Client: The target is human basal cell adhesion molecule, Ig-like V-type domain: EVRLSVPPLVEVMRGKSVILDCTPTGTHDHYMLEWFLTDRSGARPRLASAEMQGSELQVTMHDTRGRSPPYQLDSQGRLVLAEAQVGDERDYVCVVRAGAAGTAEATARLN

The starting binder is: SKKETKKILKKLSKKSDKVVKYIDDNKDKIDKKILKELQRKGKNIKNRDKFVLSLIDHDTSPDIGQVVKEELQLIDQNIKNLKKLVDEALQ

Co-folded model of the target and the binder:
């Protein structure tokens, strides 16, 4: 059964870079990891997805809001926000889909 | 529906098998470094076939239908691209 380790509160000073961690356990060697932004309208747009297959990572960026500089995923699937902005103080949801091992989600709030 | 989605995946899996066989049937005609990369790509497609089946069977998220649809499209494109690469390697 998949479980996520996601620090629930992350602090950053404006202009600095921050990494939102999402570490799955209880998975096989193939899973999908997704990051969503929580919208005040109740929608949660997908920012990025990664498909992990053994040591290989395939990343797709989905941000339609056009953040500048853009969101990135690192080699571990962590969400990287360069040059933190006031508009970044939101909830970010990590979802990991591991098939038979299940699907889990957890939220990080950036302050 | 999940039943219809599984039928599509089954058809794609047969196509994946055919392109892997195409590589294997022609392996002696292909440069060894290129062959290794073609075989890796074939293995990755087969692994994705299995992963998508696992999602269909086990993931109950309300958005899984869209996720699977995107994965099926990727599988189909990857099969077509791999076949082109094999064709080019045999020229």
């Amino acid at each position: 059964e998949v479980r996520l380790s996601v620090p629930p509160l992350v602090e950053v000073m404006r202009g600095k870079s921050v990494i939102l961690d999402c570490t799955p356990t209880g998975t096989h060697d193939h899973y999908m990891l997704e990051w969503f932004l929580t919208d005040r309208s109740g929608a949660r747009p997908r920012l990025a997805s990664a498909e992990m297959q053994g040591s290989e990572l395939q990343v797709t960026m989905h941000d339609t809001r056009g953040r500048s500089p853009p969101y990135q995923l690192d080699s571990q699937g962590r969400l990287v926000l360069a040059e933190a902005q006031v508009g970044d103080e939101r909830d970010y949801v990590c979802v990991v889909r591991a098939g038979a091992a299940g699907t889990a989600e957890a939220t990080a709030r950036l302050n | 529906s999940k039943k219809e989605t599984k039928k599509i995946l089954k058809k794609l899996s047969k196509k994946s098998d055919k392109v892997v066989k195409y590589i294997d049937d022609n392996k002696d005609k292909i440069d060894k470094k290129i062959l290794k990369e073609l075989q890796r790509k074939g293995k990755n497609i087969k692994n994705r076939d299995k992963f998508v089946l696992s999602l269909i069977d086990h993931d109950t998220s309300p958005d899984i239908g869209q996720v699977v649809k995107e994965e099926l499209q990727l599988i189909d494109q990857n099969i077509k691209n791999l076949k082109k690469l094999v064709d080019e390697a045999l020229q």

All structures and binding outcomes here are computed predictions, not measurements. What does F51→L + D59→Y + E71→M do?

Consultant: The modelled interaction gets much weaker. In the starting binder, F51 rests against target H30, Y31, M32 and E51, D59 pairs with target R97, and E71 touches target M32. The mutant has no reliable placement on the target, and the three mutations' effects cannot be separated here. The start remains the incumbent.

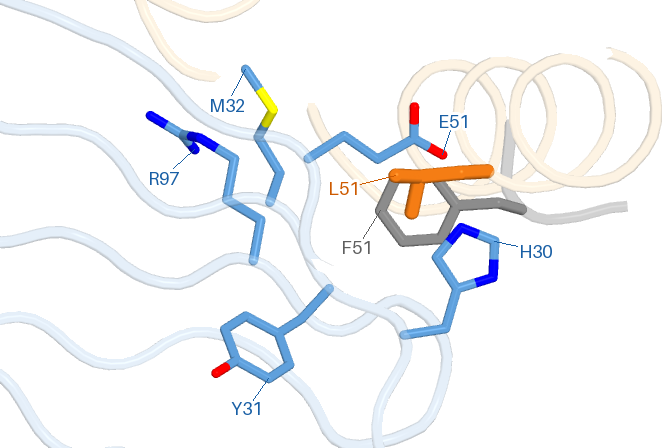
Binder F51→L is shown near target H30, Y31, M32 and E51, with the old side chain gray, the new one orange and target residues blue. Here and below, any dashes link polar atoms that lie close in one sampled model; a bond that most other predictions lack is treated as absent in the text.

Client: What about N44→H + F51→S + V67→D?

Consultant: Again the predicted interaction is far weaker, with no dependable docking. Binder N44 originally hydrogen-bonds to target E56, while binder F51 and V67 both lean on target M32. Serine and aspartate probably suit that nonpolar contact poorly, though neither mutation is isolated.

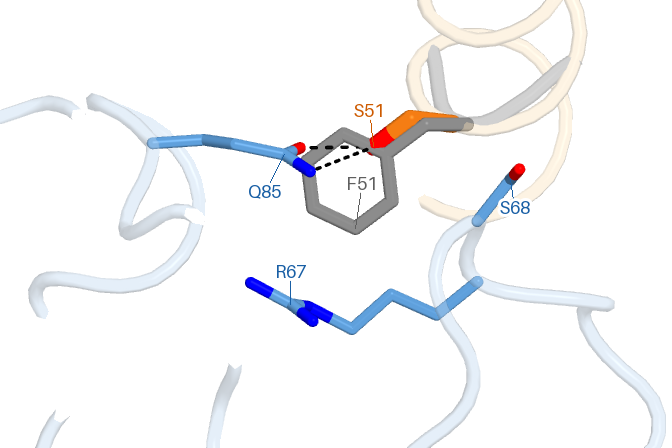
Binder F51→S appears near target R67, S68 and Q85, with the old binder overlaid on the new pose.

Client: And F51→N alone?

Consultant: It greatly weakens the modelled interaction, leaving no trustworthy pose. The phenyl ring on the binder's second helix seems to be an anchor, covering the target surface from H30 to M32 as a small polar amide cannot.

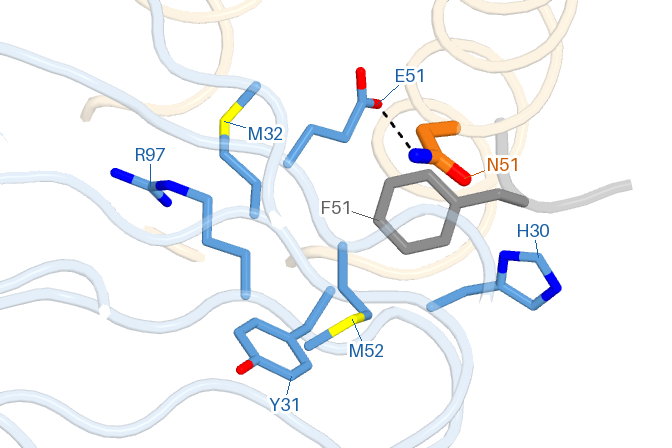
Binder F51→N is drawn with target H30, Y31, M32 and E51.

Client: How does D59→Y fare by itself?

Consultant: The computed interaction becomes much weaker, and the binder's position is uncertain. From a binder loop, D59 makes a salt bridge to target R97 and a hydrogen bond to target T103. Tyrosine is bulky and uncharged, so the site probably needs a compact acid.

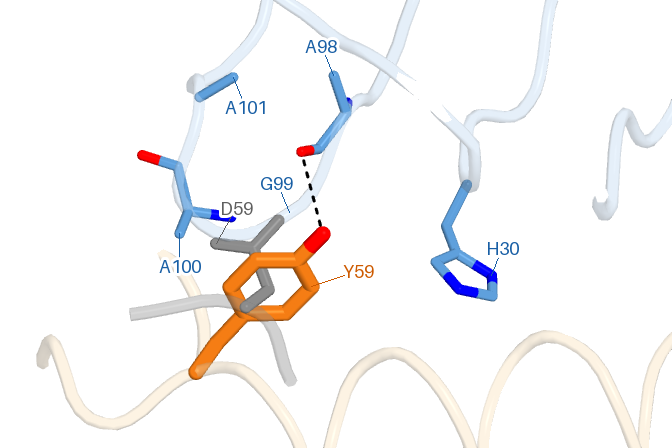
Binder D59→Y appears near target H30 and A98 through A101, with the old binder overlaid on the new pose.

Client: What happens with R40→L + D63→Y + E71→H?

Consultant: The modelled interaction weakens. Binder L40 gives up the salt bridge to target E56. Binder Y63 trades its bridge to target R97 for hydrogen bonds to target E34 and R97 and contact with F36 and R97, while binder H71 still touches target M32. The lost charge pairs may outweigh those gains.

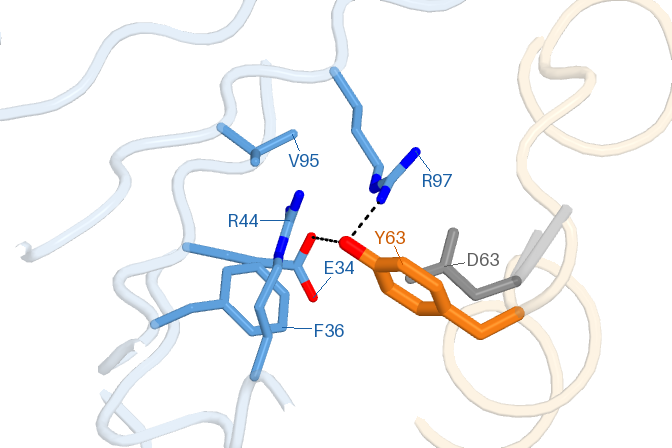
Binder D63→Y is shown with target E34, F36 and R97.

Client: And E71→R?

Consultant: The modelled interaction gets stronger, and this mutant becomes the incumbent. On the binder's third helix, E71 holds a negative charge close to target E51. Arginine keeps the contact with target M32 and forms a salt bridge to E51, although binder R48 loses its own bridge there. Relieving the repulsion is a likely reason for the gain.

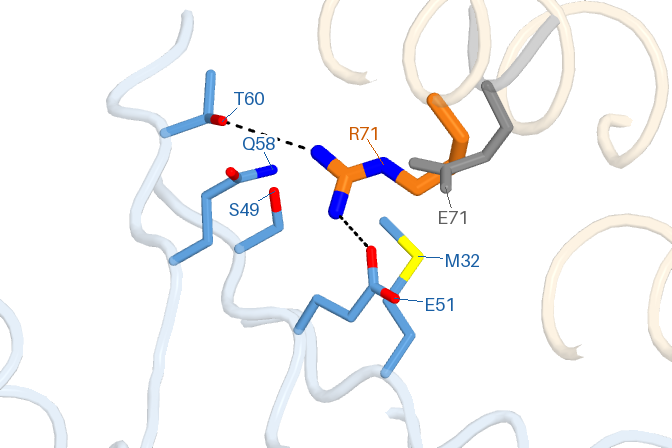
Binder E71→R is drawn beside target M32 and E51.

Client: From there, what does R40→K + D59→S + R71→K give?

Consultant: A weaker predicted interaction. The lysines preserve the salt bridges to target E56 and E51. However, binder S59 lets go of target R97 and T103, and its loop neighbours S61 and D63 also lose their bonds to R97. That suggests the loop is the problem, without clearing the lysines.

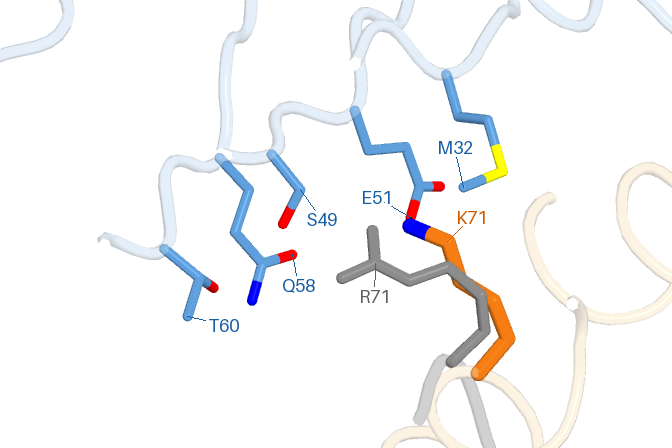
Binder R71→K is shown beside target M32 and E51.

Client: How about R40→G + N47→K + V67→Y?

Consultant: The modelled interaction weakens sharply. Binder G40 cannot pair with target E56, and binder K47 touches target Q53 without the former hydrogen bond. Binder Y67 keeps target M32 and R97 and also reaches E34. Lost polar contacts, a helix loosened by glycine, or the larger ring could each contribute.

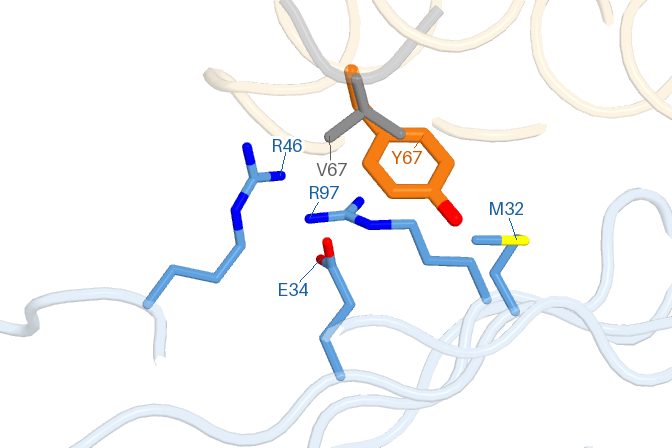
Binder V67→Y appears among target M32, E34, R46 and R97.

Client: What of V20→I + D49→E + R71→M?

Consultant: The predicted interaction is about unchanged, so the incumbent stays. Binder positions 20 and 49 make no lasting target contact before or after. Binder M71 lies against target M32 but cannot pair with target E51. Binder R48 resumes that salt bridge, which may compensate.

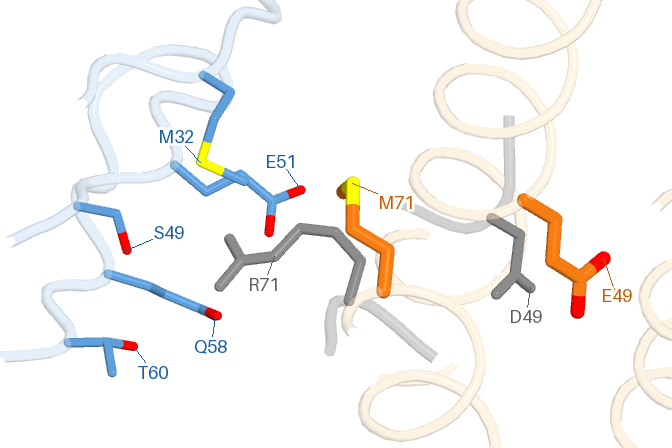
Binder R71→M + D49→E is drawn with target M32 and E51.

Client: And I45→L + R71→I + K83→Y?

Consultant: This time the computed interaction is weaker. Binder positions 45 and 83 stay off the interface. Binder I71 touches target M32, and the bridge to target E51 again passes to binder R48. Branched isoleucine may fit less well than flexible methionine, but the other mutations could matter too.

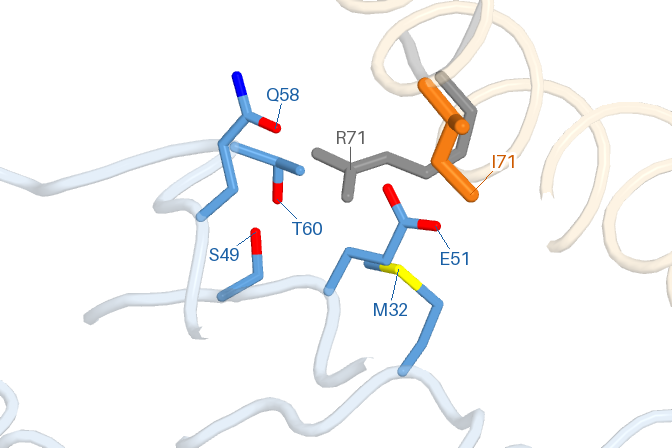
Binder R71→I is shown near target M32 and E51.

Client: What does H58→F + E70→K + R71→V do?

Consultant: It weakens the modelled interaction. Binder F58 sits against target G99 and A100, as histidine does. Reversing the charge at binder position 70 swaps a salt bridge with target R46 for contact with target M61, and binder V71 cannot pair with target E51. Binder D63 and R48 pick up those bridges, apparently without making up the loss.

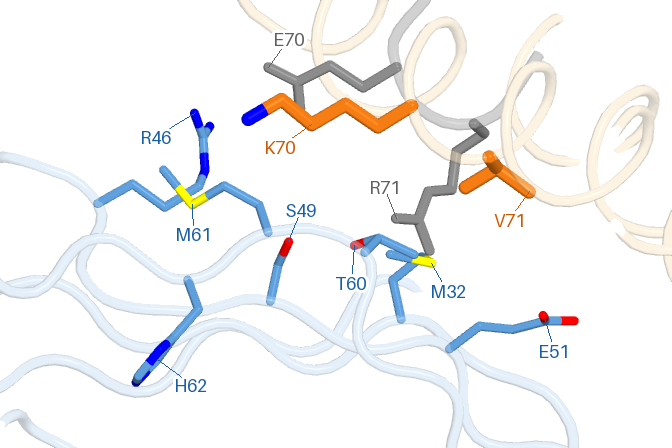
Binder R71→V + E70→K appears with target M32, R46, E51 and M61.

Client: And R71→Q on its own?

Consultant: The predicted interaction gets weaker. Glutamine still touches target M32 but loses the salt bridge to target E51, and binder N47 loses its hydrogen bond to target Q53. Binder R48 pairs with E51 here too, so that backup is not sufficient. A neutral amide may offer neither arginine's charge nor methionine's greasy surface.

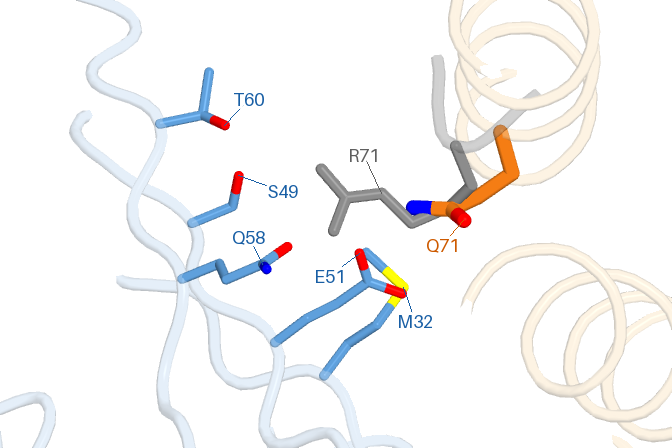
Binder R71→Q is drawn near target M32 and E51.

Client: How does R48→A + H58→N + R71→K compare?

Consultant: Its modelled interaction is weaker than the incumbent's. Binder K71 keeps the bridge to target E51, and binder N58 stays against target G99 and A100. But binder A48 only grazes target H30 and E51, and binder S54 loses its hydrogen bond to the target A100 backbone. Shortening R48 is a plausible cause, though not an isolated one.

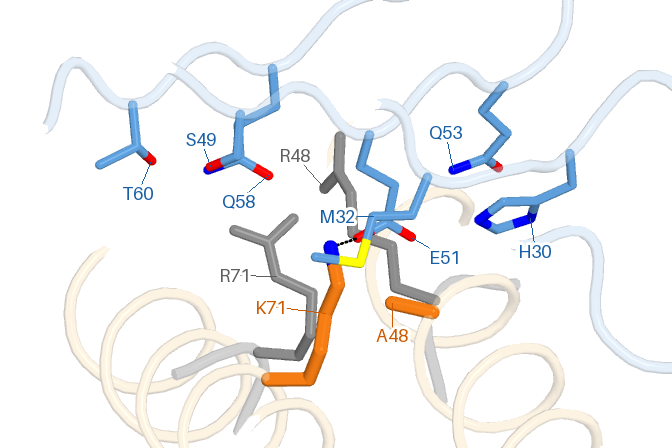
Binder R71→K + R48→A is shown with target H30, M32 and E51.

Client: What about R71→M alone?

Consultant: The computed interaction holds about level, and R71 stays. Methionine keeps the contact with target M32, while binder R48 bridges to target E51. A positive charge at position 71 therefore seems optional if a long, flexible, nonpolar side chain takes its place.

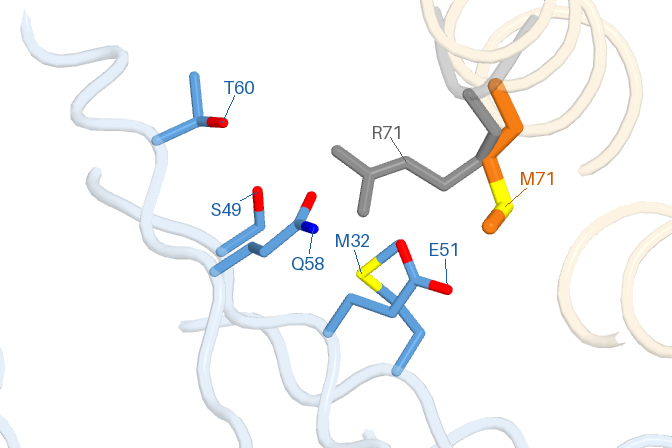
Binder R71→M appears beside target M32 and E51.

Client: And R40→N + S54→K + H58→S?

Consultant: The modelled interaction is far weaker, with no credible docked arrangement. In the incumbent, R40 pairs with target E56, S54 bonds to the target A100 backbone, and H58 covers target G99 and A100. Disturbing contacts so widely spread along the second helix may be too much at once.

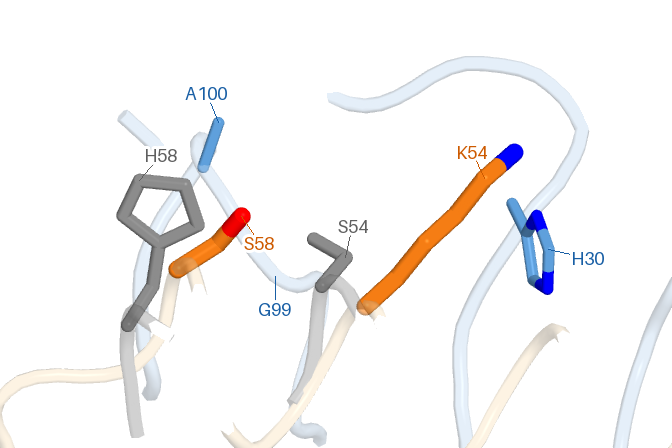
Binder H58→S + S54→K is drawn with target H30, G99 and A100.

Client: What comes of E37→K + N44→H + D76→E?

Consultant: A slightly stronger modelled interaction, making this the new incumbent. Binder N44 only brushes target Q53 and E56 in the previous one. Histidine settles against Q53, with a backbone hydrogen bond there and a hydrogen bond to E56, and binder R48 regains its bridge to target E51. Binder positions 37 and 76 have no stable target contact, so H44 is a plausible but unproven contributor.

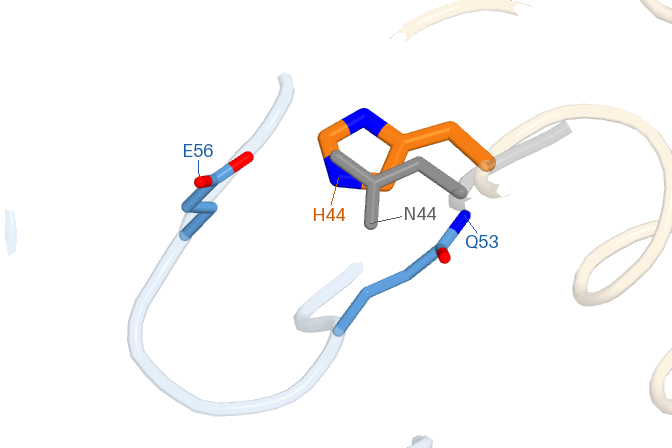
Binder N44→H is shown beside target Q53 and E56.

Client: How about H44→Y + R48→K + E70→Q?

Consultant: The predicted interaction weakens. Binder Y44 holds target Q53 but hydrogen-bonds to target Q58 instead of E56, and binder R40 loses E56 as well. Binder K48 keeps its polar bonds but no longer lies against target E51, while binder Q70 drops the bridge to target R46. The lost charge pairs probably contribute.

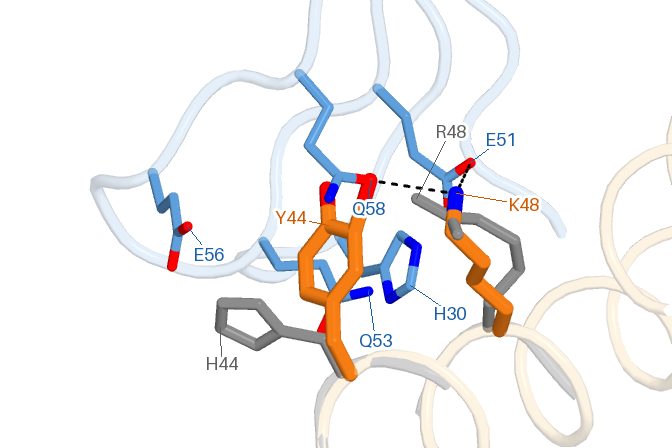
Binder H44→Y + R48→K appears with target E51, Q53, E56 and Q58.

Client: And E4→I + L72→F + L74→I?

Consultant: The modelled interaction gets slightly stronger, and these mutations are kept. Position 4 is on the binder's first helix and the others are on its third. None holds a target contact before or after, so the contacts do not explain the gain.

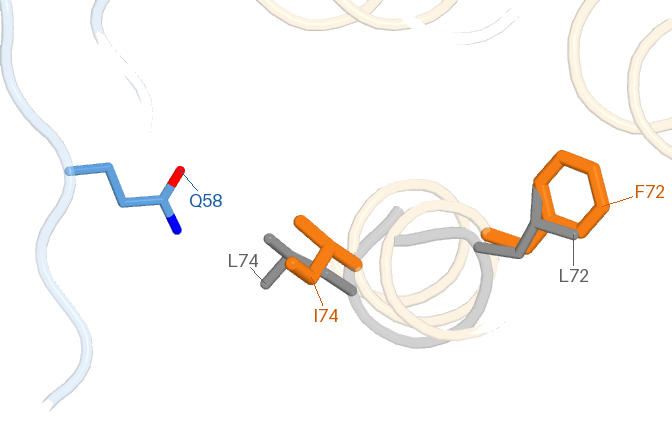
Binder L74→I + L72→F is drawn with target Q58.

Client: Which design is best overall?

Consultant: That mutant, whose predicted interaction is much stronger than the start's. It carries E4→I + E37→K + N44→H + E71→R + L72→F + L74→I + D76→E, and its sequence is: SKKITKKILKKLSKKSDKVVKYIDDNKDKIDKKILKKLQRKGKHIKNRDKFVLSLIDHDTSPDIGQVVKERFQIIEQNIKNLKKLVDEALQ

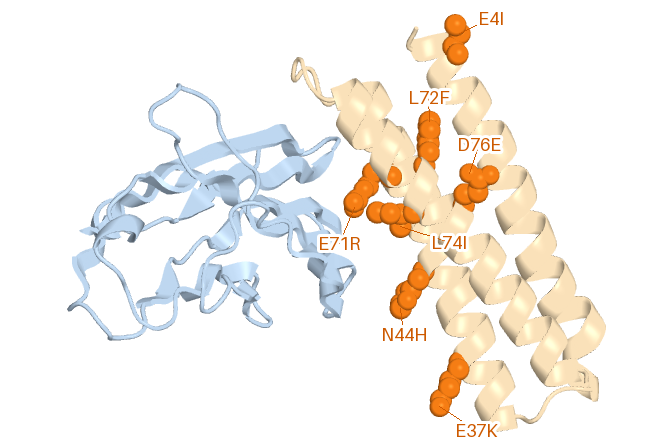
The whole final complex shows the target in pale blue and the binder in pale orange, with side chains that differ from the start as orange spheres.

Client: What does this target want from a binder?

Consultant: The predictions favor phenylalanine at binder position 51 against target H30, Y31 and M32, and aspartate at 59 facing target R97 and T103. At 71 they favor a long side chain over target M32, either arginine, which also pairs with target E51, or methionine. Single mutations support these choices and argue against asparagine at 51, tyrosine at 59, and glutamate or glutamine at 71.

With less certainty, because the evidence comes from combined mutations, they favor complementary charges around that core: binder R40 to target E56, R48 to target E51, D63 to target R97 and E70 to target R46. They also lean toward histidine at binder 44 beside target Q53, histidine at 58 over target G99 and A100, and a compact nonpolar residue at 67. They generally disfavor breaking those charge pairs or putting small polar side chains in place of the nonpolar ones around target M32.